# Reshaping a nanobody against a transglycosylase SLT domain protein

The target is a transglycosylase SLT domain-containing protein from Gemmatimonadota, possibly one domain of a longer chain. The binding site spans several helical segments and a short loop, mixing hydrophobic, aromatic and charged side chains.

Target sequence: MFCVICGQVPQQAAAQTPAPERSTGPLAKATAARENARRAERYDPMFKKYAKRYFGIGFDWRQFKAQAMAESNLDSTATSWVGARGLMQLMPSTFAAIQTVRPEFDRIDNPEWNIAAGIMHNRHLWKLWLPTVPDSERLRFMFGSYNAGEGNIARAHAAAIAKQLEPARWTSIEAIAPEVPRWRYRETLGYVRKIEANYTRIKAP

The binder is a nanobody with three variable loops, CDR1 to CDR3, and its residues are numbered sequentially rather than by an antibody scheme.

Starting sequence: QVQLQESGGGLVQAGGSLRLSCAASGSGFRPYRMGWYRQAPGKQREFVAISLGGVTFYAGSVKGRFTISRDNAKNTVYLQMNSLEPEDTAVYYCNVLTYDGGYWGQGTQVTVSA

Modelled complex:
């Protein structure tokens, strides 16, 4: 059987090629750490821009970065089993609703528009809870609603009232969650905790 | 673009009832929360009742006396106000929340005489 000679000699024949540097040396570790930092910071300008636009200068944009870490680990190509897309894991139906007021948001897979729409959706959820949930708790209600839909969180709030718990406290929502039908509450509660853990890590020097 | 059309305000004696309505219209909008706020003279505008996710929420001062209801087919929200007290005297505002933000009606005066 005749072996077909490929037109190009493999790279192993480059006797003049310097020995490859060790991947575990101090320089290789410092280079990998810088590359990981650049990847982790790649979208920071977009989070800053849209947090300021939709929540104002005093709101900590790192909350939304922490959320995106929980949603996609900052992978702009992420797609969930149920069809959520991109850095903020937006459902196509949510993005379409936002497009009716922001037609320049033309593609859900565009990282800038995915972040912008995700933060705009959070502003909507933040405002939904303004009348009934104090500032100290509203982030958790916002993030919980992002994951579970506002209907599930509203039903949990109502169930907390029925059990004479303080309904505007997230700990009450956690306590009543098993009683809310058809809600995958373990996912939602874990999601909120993961955002908080990510945020603490981002804030550390 | 959302237009809100309120009706049902007026003068009523203490203990009486009024029913407010607010029809929301406009192209391409979806109302995620509809509700009522009020502002008495010299006070801040305050939450009265909202409908959110099929669940109703009330300010403590109106619980048991006021009932919010919503007709999603007509994009209309109602406020049934019973056992009215002079302290309920205020301009009542319809509010609709969309992704573009909150929209407010022009307000309707409710005056409750002793």
């Amino acid at each position: 059987m005749f072996c077909v000679i490929c037109g190009q000699v493999p790279q192993q024949a480059a006797a003049q090629t310097p020995a490859p540097e060790r991947s575990t040396g101090p320089l290789a570790k410092a280079t990998a750490a810088r590359e990981n930092a650049r990847r982790a910071e790649r979208y920071d300008p977009m989070f800053k821009k849209y947090a300021k636009r939709y929540f104002g200068i005093g709101f900590d944009w790192r909350q939304f970065k922490a959320q995106a870490m929980a949603e996609s680990n900052l992978d702009s190509t992420a797609t969930s089993w149920v069809g959520a897309r991109g850095l903020m894991q937006l459902m196509p139906s949510t993005f379409a609703a936002i497009q009716t007021v922001r037609p320049e948001f033309d593609r859900i897979d565009n990282p800038e528009w995915n972040i912008a729409a995700g933060i705009m959706h959070n502003r909507h959820l933040w405002k939904l809870w303004l009348p009934t949930v104090p500032d100290s708790e509203r982030l958790r209600f916002m993030f919980g609603s992002y994951n579970a839909g506002e209907g599930n969180i509203a039903r949990a709030h109502a169930a907390a009232i029925a059990k004479q718990l303080e309904p505007a406290r997230w700990t009450s929502i956690e306590a009543i969650a098993p009683e809310v039908p058809r809600w995958r509450y373990r996912e939602t509660l874990g999601y909120v905790r993961k955002i908080e853990a990510n945020y603490t890590r981002i804030k550390a020097p | 673009q959302v237009q809100l059309q309120e009706s049902g305000g007026g003068l009523v004696q203490a203990g009486g009832s009024l029913r407010l309505s607010c029809a929301a219209s406009g192209s391409g909008f979806r109302p995620y929360r509809m509700g009522w706020y009020r502002q008495a003279p010299g006070k801040q505008r305050e939450f009265v009742a909202i409908s959110l996710g099929g669940v109703t929420f009330y300010a403590g001062s109106v619980k048991g006396r006021f009932t919010i209801s919503r007709d999603n087919a007509k994009n209309t929200v109602y406020l049934q106000m019973n056992s009215l007290e002079p302290e309920d005297t205020a301009v009542y505002y319809c509010n609709v929340l969309t992704y573009d933000g909150g929209y407010w009606g022009q307000g309707t005066q409710v005056t409750v005489s002793a």

All structures and binding outcomes here are computed, and none is measured. Each variant makes one swap in the incumbent, the best design so far, and is compared with it.

## Along CDR3 and CDR1

The binder's D100, in CDR3, grazes the target's V101 and R123. Does the D100A variant represent an improvement in predicted binding?

Yes, an improvement, and it becomes the incumbent. The alanine keeps a light touch on V101 and no longer reaches R123. Aspartate is costly to strip of water, and it may gain too little from its glancing contact with the arginine to justify sitting beside a valine.

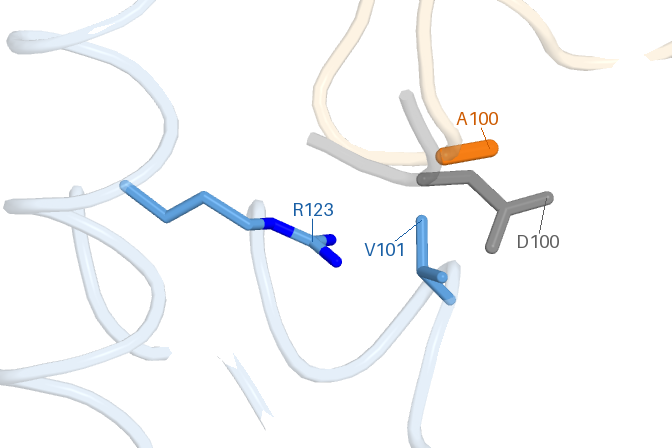
D100A beside the target's V101 and R123, with the old side chain gray, the new one orange and target residues blue. Here and below, any dashes link polar atoms that lie close in one sampled model; the text counts only contacts that most of the models share.

The binder's F29, in CDR1, has no lasting contact with the target. How does predicted binding shift, if at all, with F29L?

It shifts downward, and phenylalanine stays. Leucine makes no lasting contact either, so the interface does not explain the loss. The ring may help support the shape of CDR1.

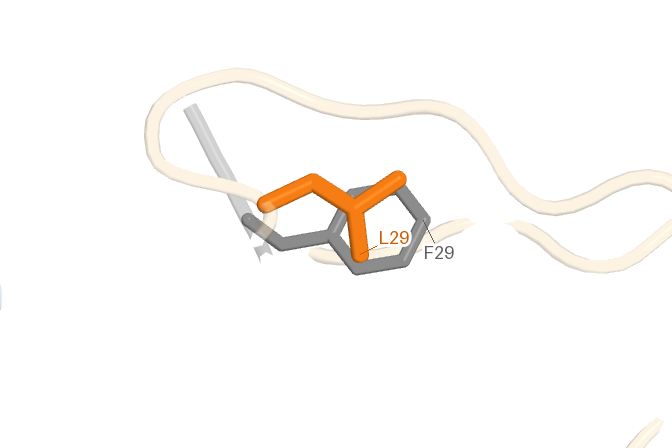
F29L, with no target residue near enough to draw.

## The aromatic and aliphatic contacts of CDR2 and CDR3

In CDR2, the binder's F57 lies against the target's W129, T132, A154 and H157. Is F57V likely to strengthen binding?

No, it is predicted to weaken it greatly, and the incumbent stands. Valine only brushes H157. It is hydrophobic, but apparently too short to span the gap between the target's loop and helix as the ring does.

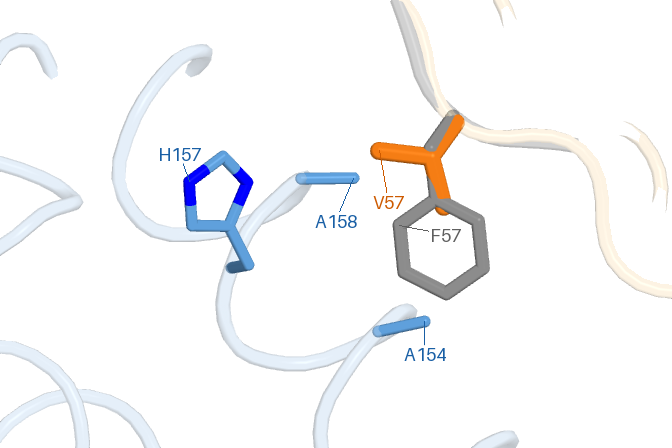
F57V near the target's A154, H157 and A158, with the old binder laid onto the new pose.

F57N puts an amide in place of that same ring, facing W129 and its neighbors. Does this variant improve predicted binding?

No, it is a large regression, and F57 is retained. The variant cannot be placed on the target with confidence, so there are no new contacts to interpret. With both a small nonpolar and a small polar residue failing, the position seems to need a broad hydrophobic face.

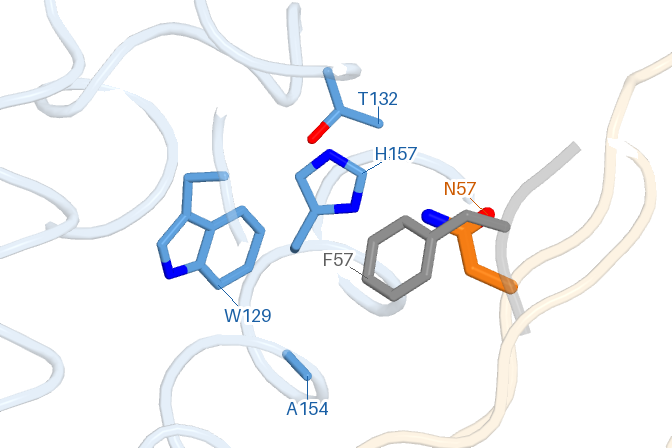
F57N with the target's W129, T132, A154 and H157.

The binder's Y99, in CDR3, rests on the target's A97, I98, H121 and H124 and hydrogen-bonds to H121. Which way, if any, does Y99P move modelled binding?

Sharply downward, so tyrosine stays. No reliable bound arrangement emerges. Proline has neither the reach nor the hydroxyl of tyrosine, and it also constrains the backbone; any of these could contribute.

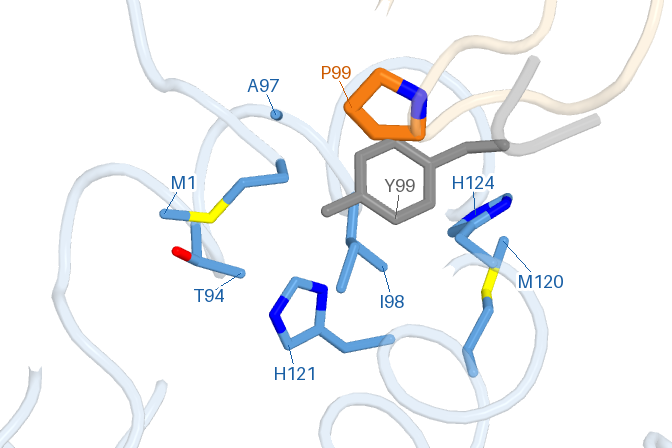
Y99P with target residues including A97, I98, H121 and H124.

Nearby, the binder's L97 nestles against the target's H124, K127 and L128. Is L97M likely to make binding stronger?

No, the prediction is much weaker binding, and leucine is kept. Again the binder's placement is uncertain. Methionine is similar in size but unbranched and more flexible, which suggests that leucine's particular shape matters on this helix surface.

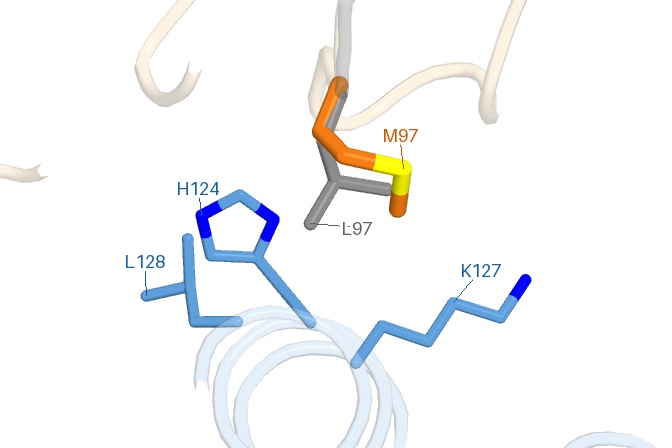
L97M by the target's H124, K127 and L128, with the variant laid onto the earlier design's pose.

## Around the target's G151 and H121

The binder's G53, in CDR2, makes faint contact with the target's G151 and R155. Does G53A represent an improvement in computed binding?

Yes, a large one, and this variant is the new incumbent. Alanine lightly touches E150 as well as G151 and R155, while the binder's L52 gives up a contact with E150. Such small changes hardly explain the size of the gain. A methyl group may fit the shallow space over the target's glycine, or it may steady the loop.

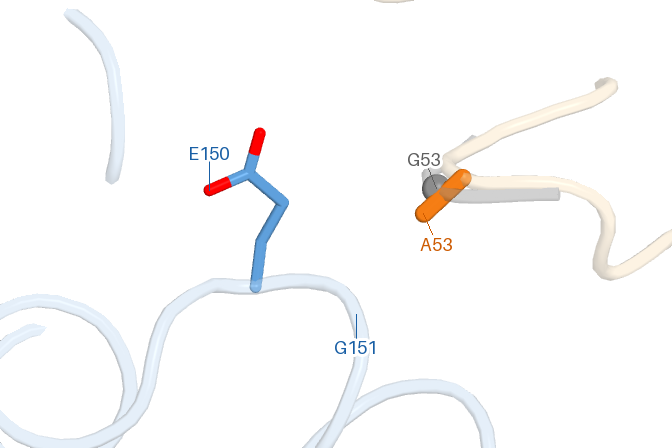
G53A next to the target's E150 and G151.

Y99V replaces the binder tyrosine that meets the target's A97, I98, H121 and H124. How does predicted binding respond?

It drops steeply, and Y99 remains. Valine holds only A97, and the hydrogen bond to H121 is gone. Elsewhere, the binder's L52 gains contact with the target's A154 and its T98 backbone hydrogen-bonds to H124, while its R33 loses the target's P131. Since valine fails as proline does, the missing ring and hydroxyl are a likelier common cause than backbone constraint.

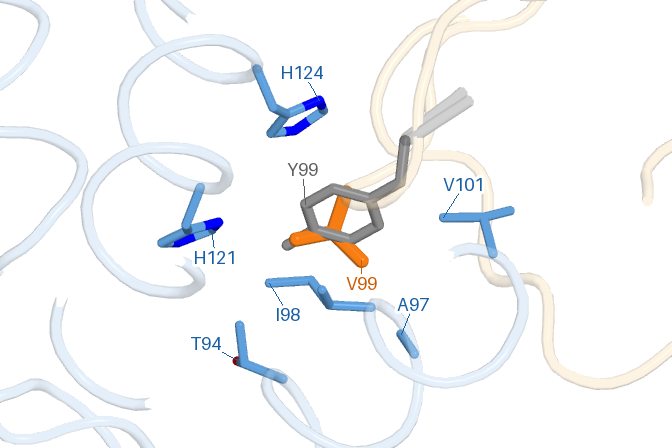
Y99V among target residues including A97, I98, H121 and H124.

## The loops at the margins of the site

The binder's R30, in CDR1, has no persistent partner on the target. Is R30T likely to strengthen binding?

No, it is predicted to be about neutral, and the incumbent is unchanged. Threonine finds no persistent partner either, so neither length nor positive charge appears important here.

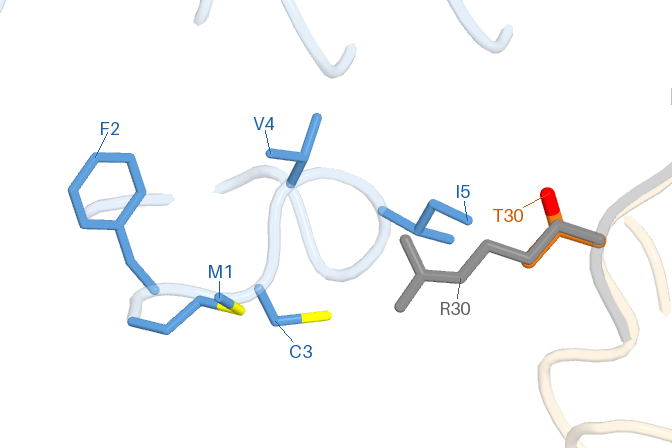
R30T near the target's N-terminal residues M1 to I5.

The binder's A100 just reaches the target's V101. Does the A100G variant improve modelled binding?

No; it is neither clearly better nor worse, and alanine is carried forward. Glycine keeps the same light contact. The earlier gain at this position therefore probably comes from removing aspartate more than from alanine's methyl group.

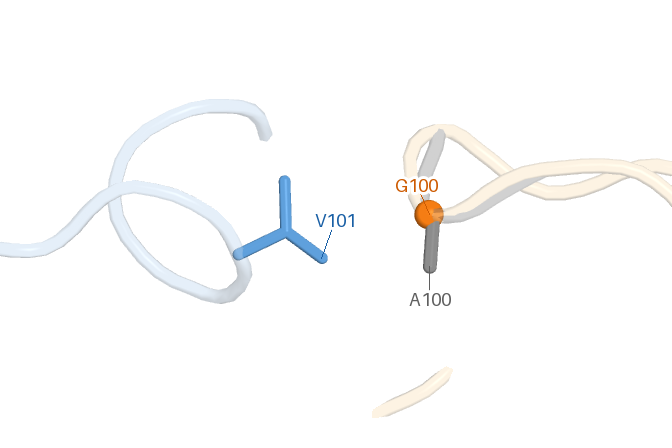
A100G beside the target's V101.

The binder's A53 skims the target's E150, G151 and R155. What happens to predicted binding with A53Y?

It falls a long way, so A53 stays. Tyrosine presses more fully against E150 and G151, but the binder's L52 loses the target's W129. The bulky ring probably displaces its neighbor, so more contact at one position need not make a better interface.

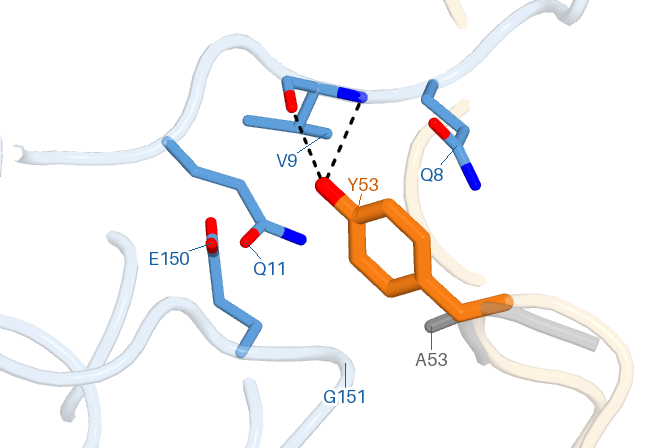
A53Y with target residues including E150 and G151.

## The faces around the target's H124 and L128

In CDR3, the binder's T98 makes slight contact with the target's H124. Is T98Q likely to tighten binding?

No, it is expected to weaken it, and threonine is retained. Glutamine touches H124 just as lightly, so the contacts offer no explanation. Threonine's branched side chain may better hold the backbone between the binder's L97 and Y99.

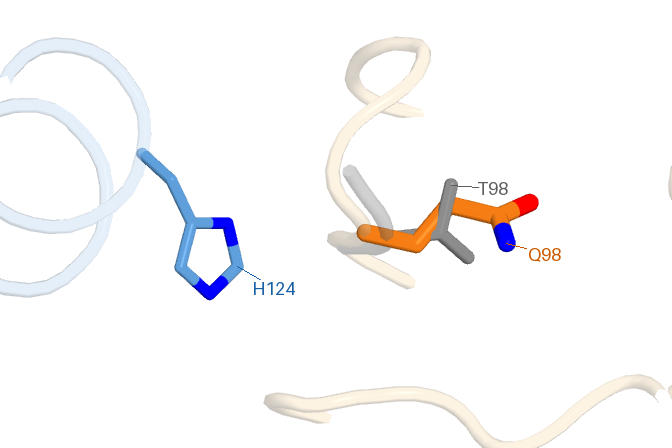
T98Q by the target's H124.

The binder's Y32, in CDR1, leans on the target's H124. Does Y32I represent an improvement in predicted binding?

No, a regression, and the incumbent holds. Isoleucine contacts the target's E150 instead of H124, and the binder's R33 loses P131. A flat ring plausibly suits the histidine better than a branched aliphatic group does.

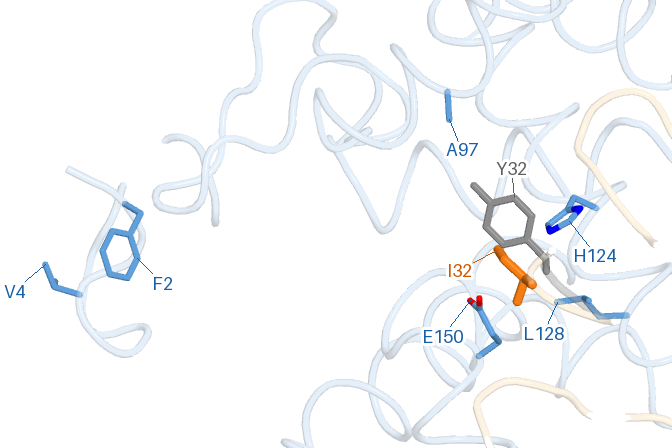
Y32I with target residues including H124, L128 and E150.

In CDR2, the binder's L52 sits against the target's L128 and W129. How does computed binding shift, if at all, with L52F?

It shifts upward, and this variant takes over as the incumbent. Phenylalanine keeps both contacts and adds E150 and A154. The binder's I50 also gains contact with the target's P131, and its A53 settles onto E150. The larger ring seems to fill the space between two target helices without giving up the tryptophan.

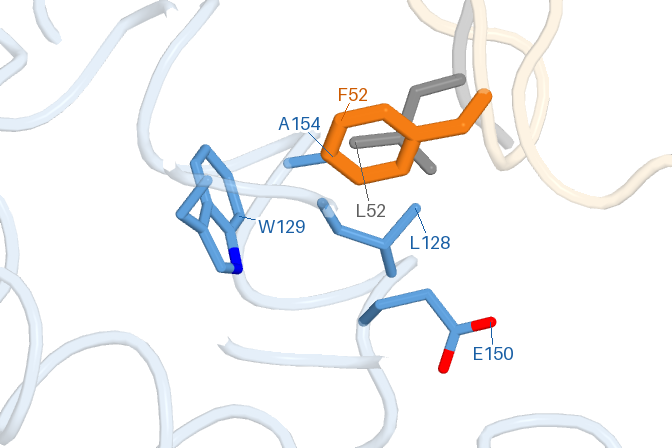
L52F among the target's L128, W129, E150 and A154.

L97G removes the binder side chain that lies on the target's H124, K127 and L128. Is it likely to strengthen binding?

No, it is predicted to weaken it severely, and L97 stays. Glycine has no lasting contact. The binder's R33 also loses its hydrogen bond to the target's K127 backbone, and both R33 and I50 lose P131. Together with the methionine result, this suggests that a well-fitted leucine helps seat the surrounding interface.

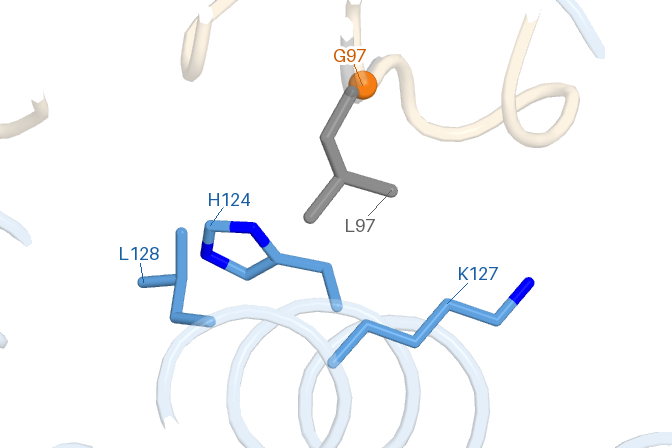
L97G with the target's H124, K127 and L128.

The binder's G101, in CDR3, grazes the target's K127. Does G101S improve predicted binding?

No; binding is about the same, and glycine is kept. Serine makes no stable contact, and the binder's L97 loses its contact with H124 at no evident cost. This position appears peripheral.

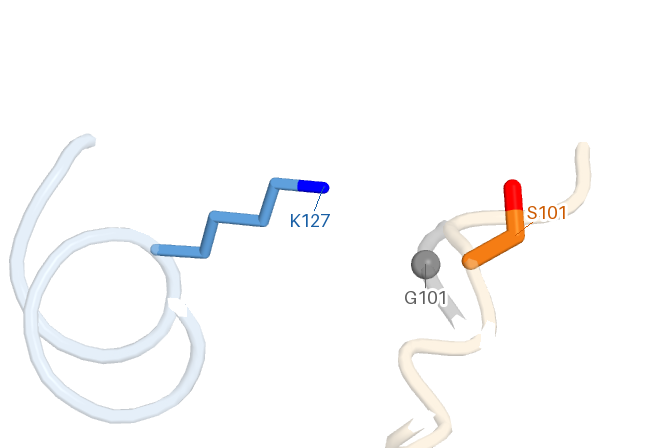
G101S near the target's K127.

## What the target wants from a binder

The best design carries D100A, G53A and L52F. It is predicted to bind far better than the starting nanobody, with a confidently modelled interface.

Final sequence: QVQLQESGGGLVQAGGSLRLSCAASGSGFRPYRMGWYRQAPGKQREFVAISFAGVTFYAGSVKGRFTISRDNAKNTVYLQMNSLEPEDTAVYYCNVLTYAGGYWGQGTQVTVSA

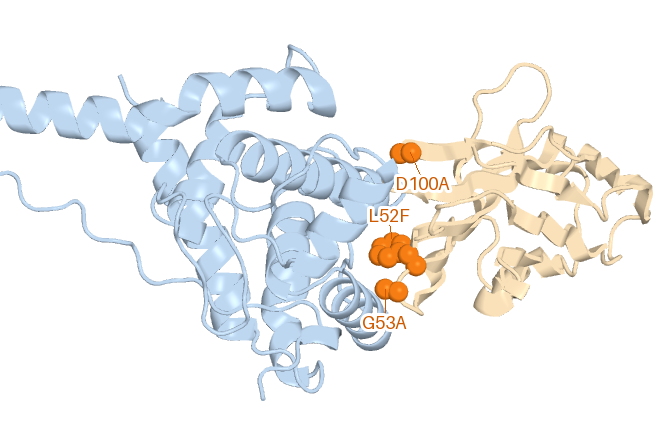
The whole final complex, with the target pale blue, the binder pale orange and the side chains that differ from the start as orange spheres.

The predictions favor aromatic side chains on two neighboring patches. In the binder's CDR2, F52 and F57 share the target's W129 and A154, with F52 extending to L128 and E150, and F57 to T132 and H157. On the other patch, the binder's Y99 covers the target's A97, I98, H121 and H124 and hydrogen-bonds to H121, while its Y32 also meets H124. The binder's L97 supplies a branched hydrophobic fit against H124, K127 and L128.

The binder's R33 hydrogen-bonds to the target's K127 backbone and joins its own F47 and I50 around the target's P131, while its V55 meets A154 and R155. These positions are never swapped, so their importance is inferred from contacts alone.

Small residues are favored at the edges: alanine at binder position 53, and alanine or glycine at 100. Positions 30 and 101 tolerate the swaps tried, whereas F29 and T98 are worth keeping despite little direct contact. The predictions argue against shrinking the rings at 32, 57 or 99, replacing L97 with methionine or glycine, crowding position 53 with tyrosine, or leaving aspartate at 100.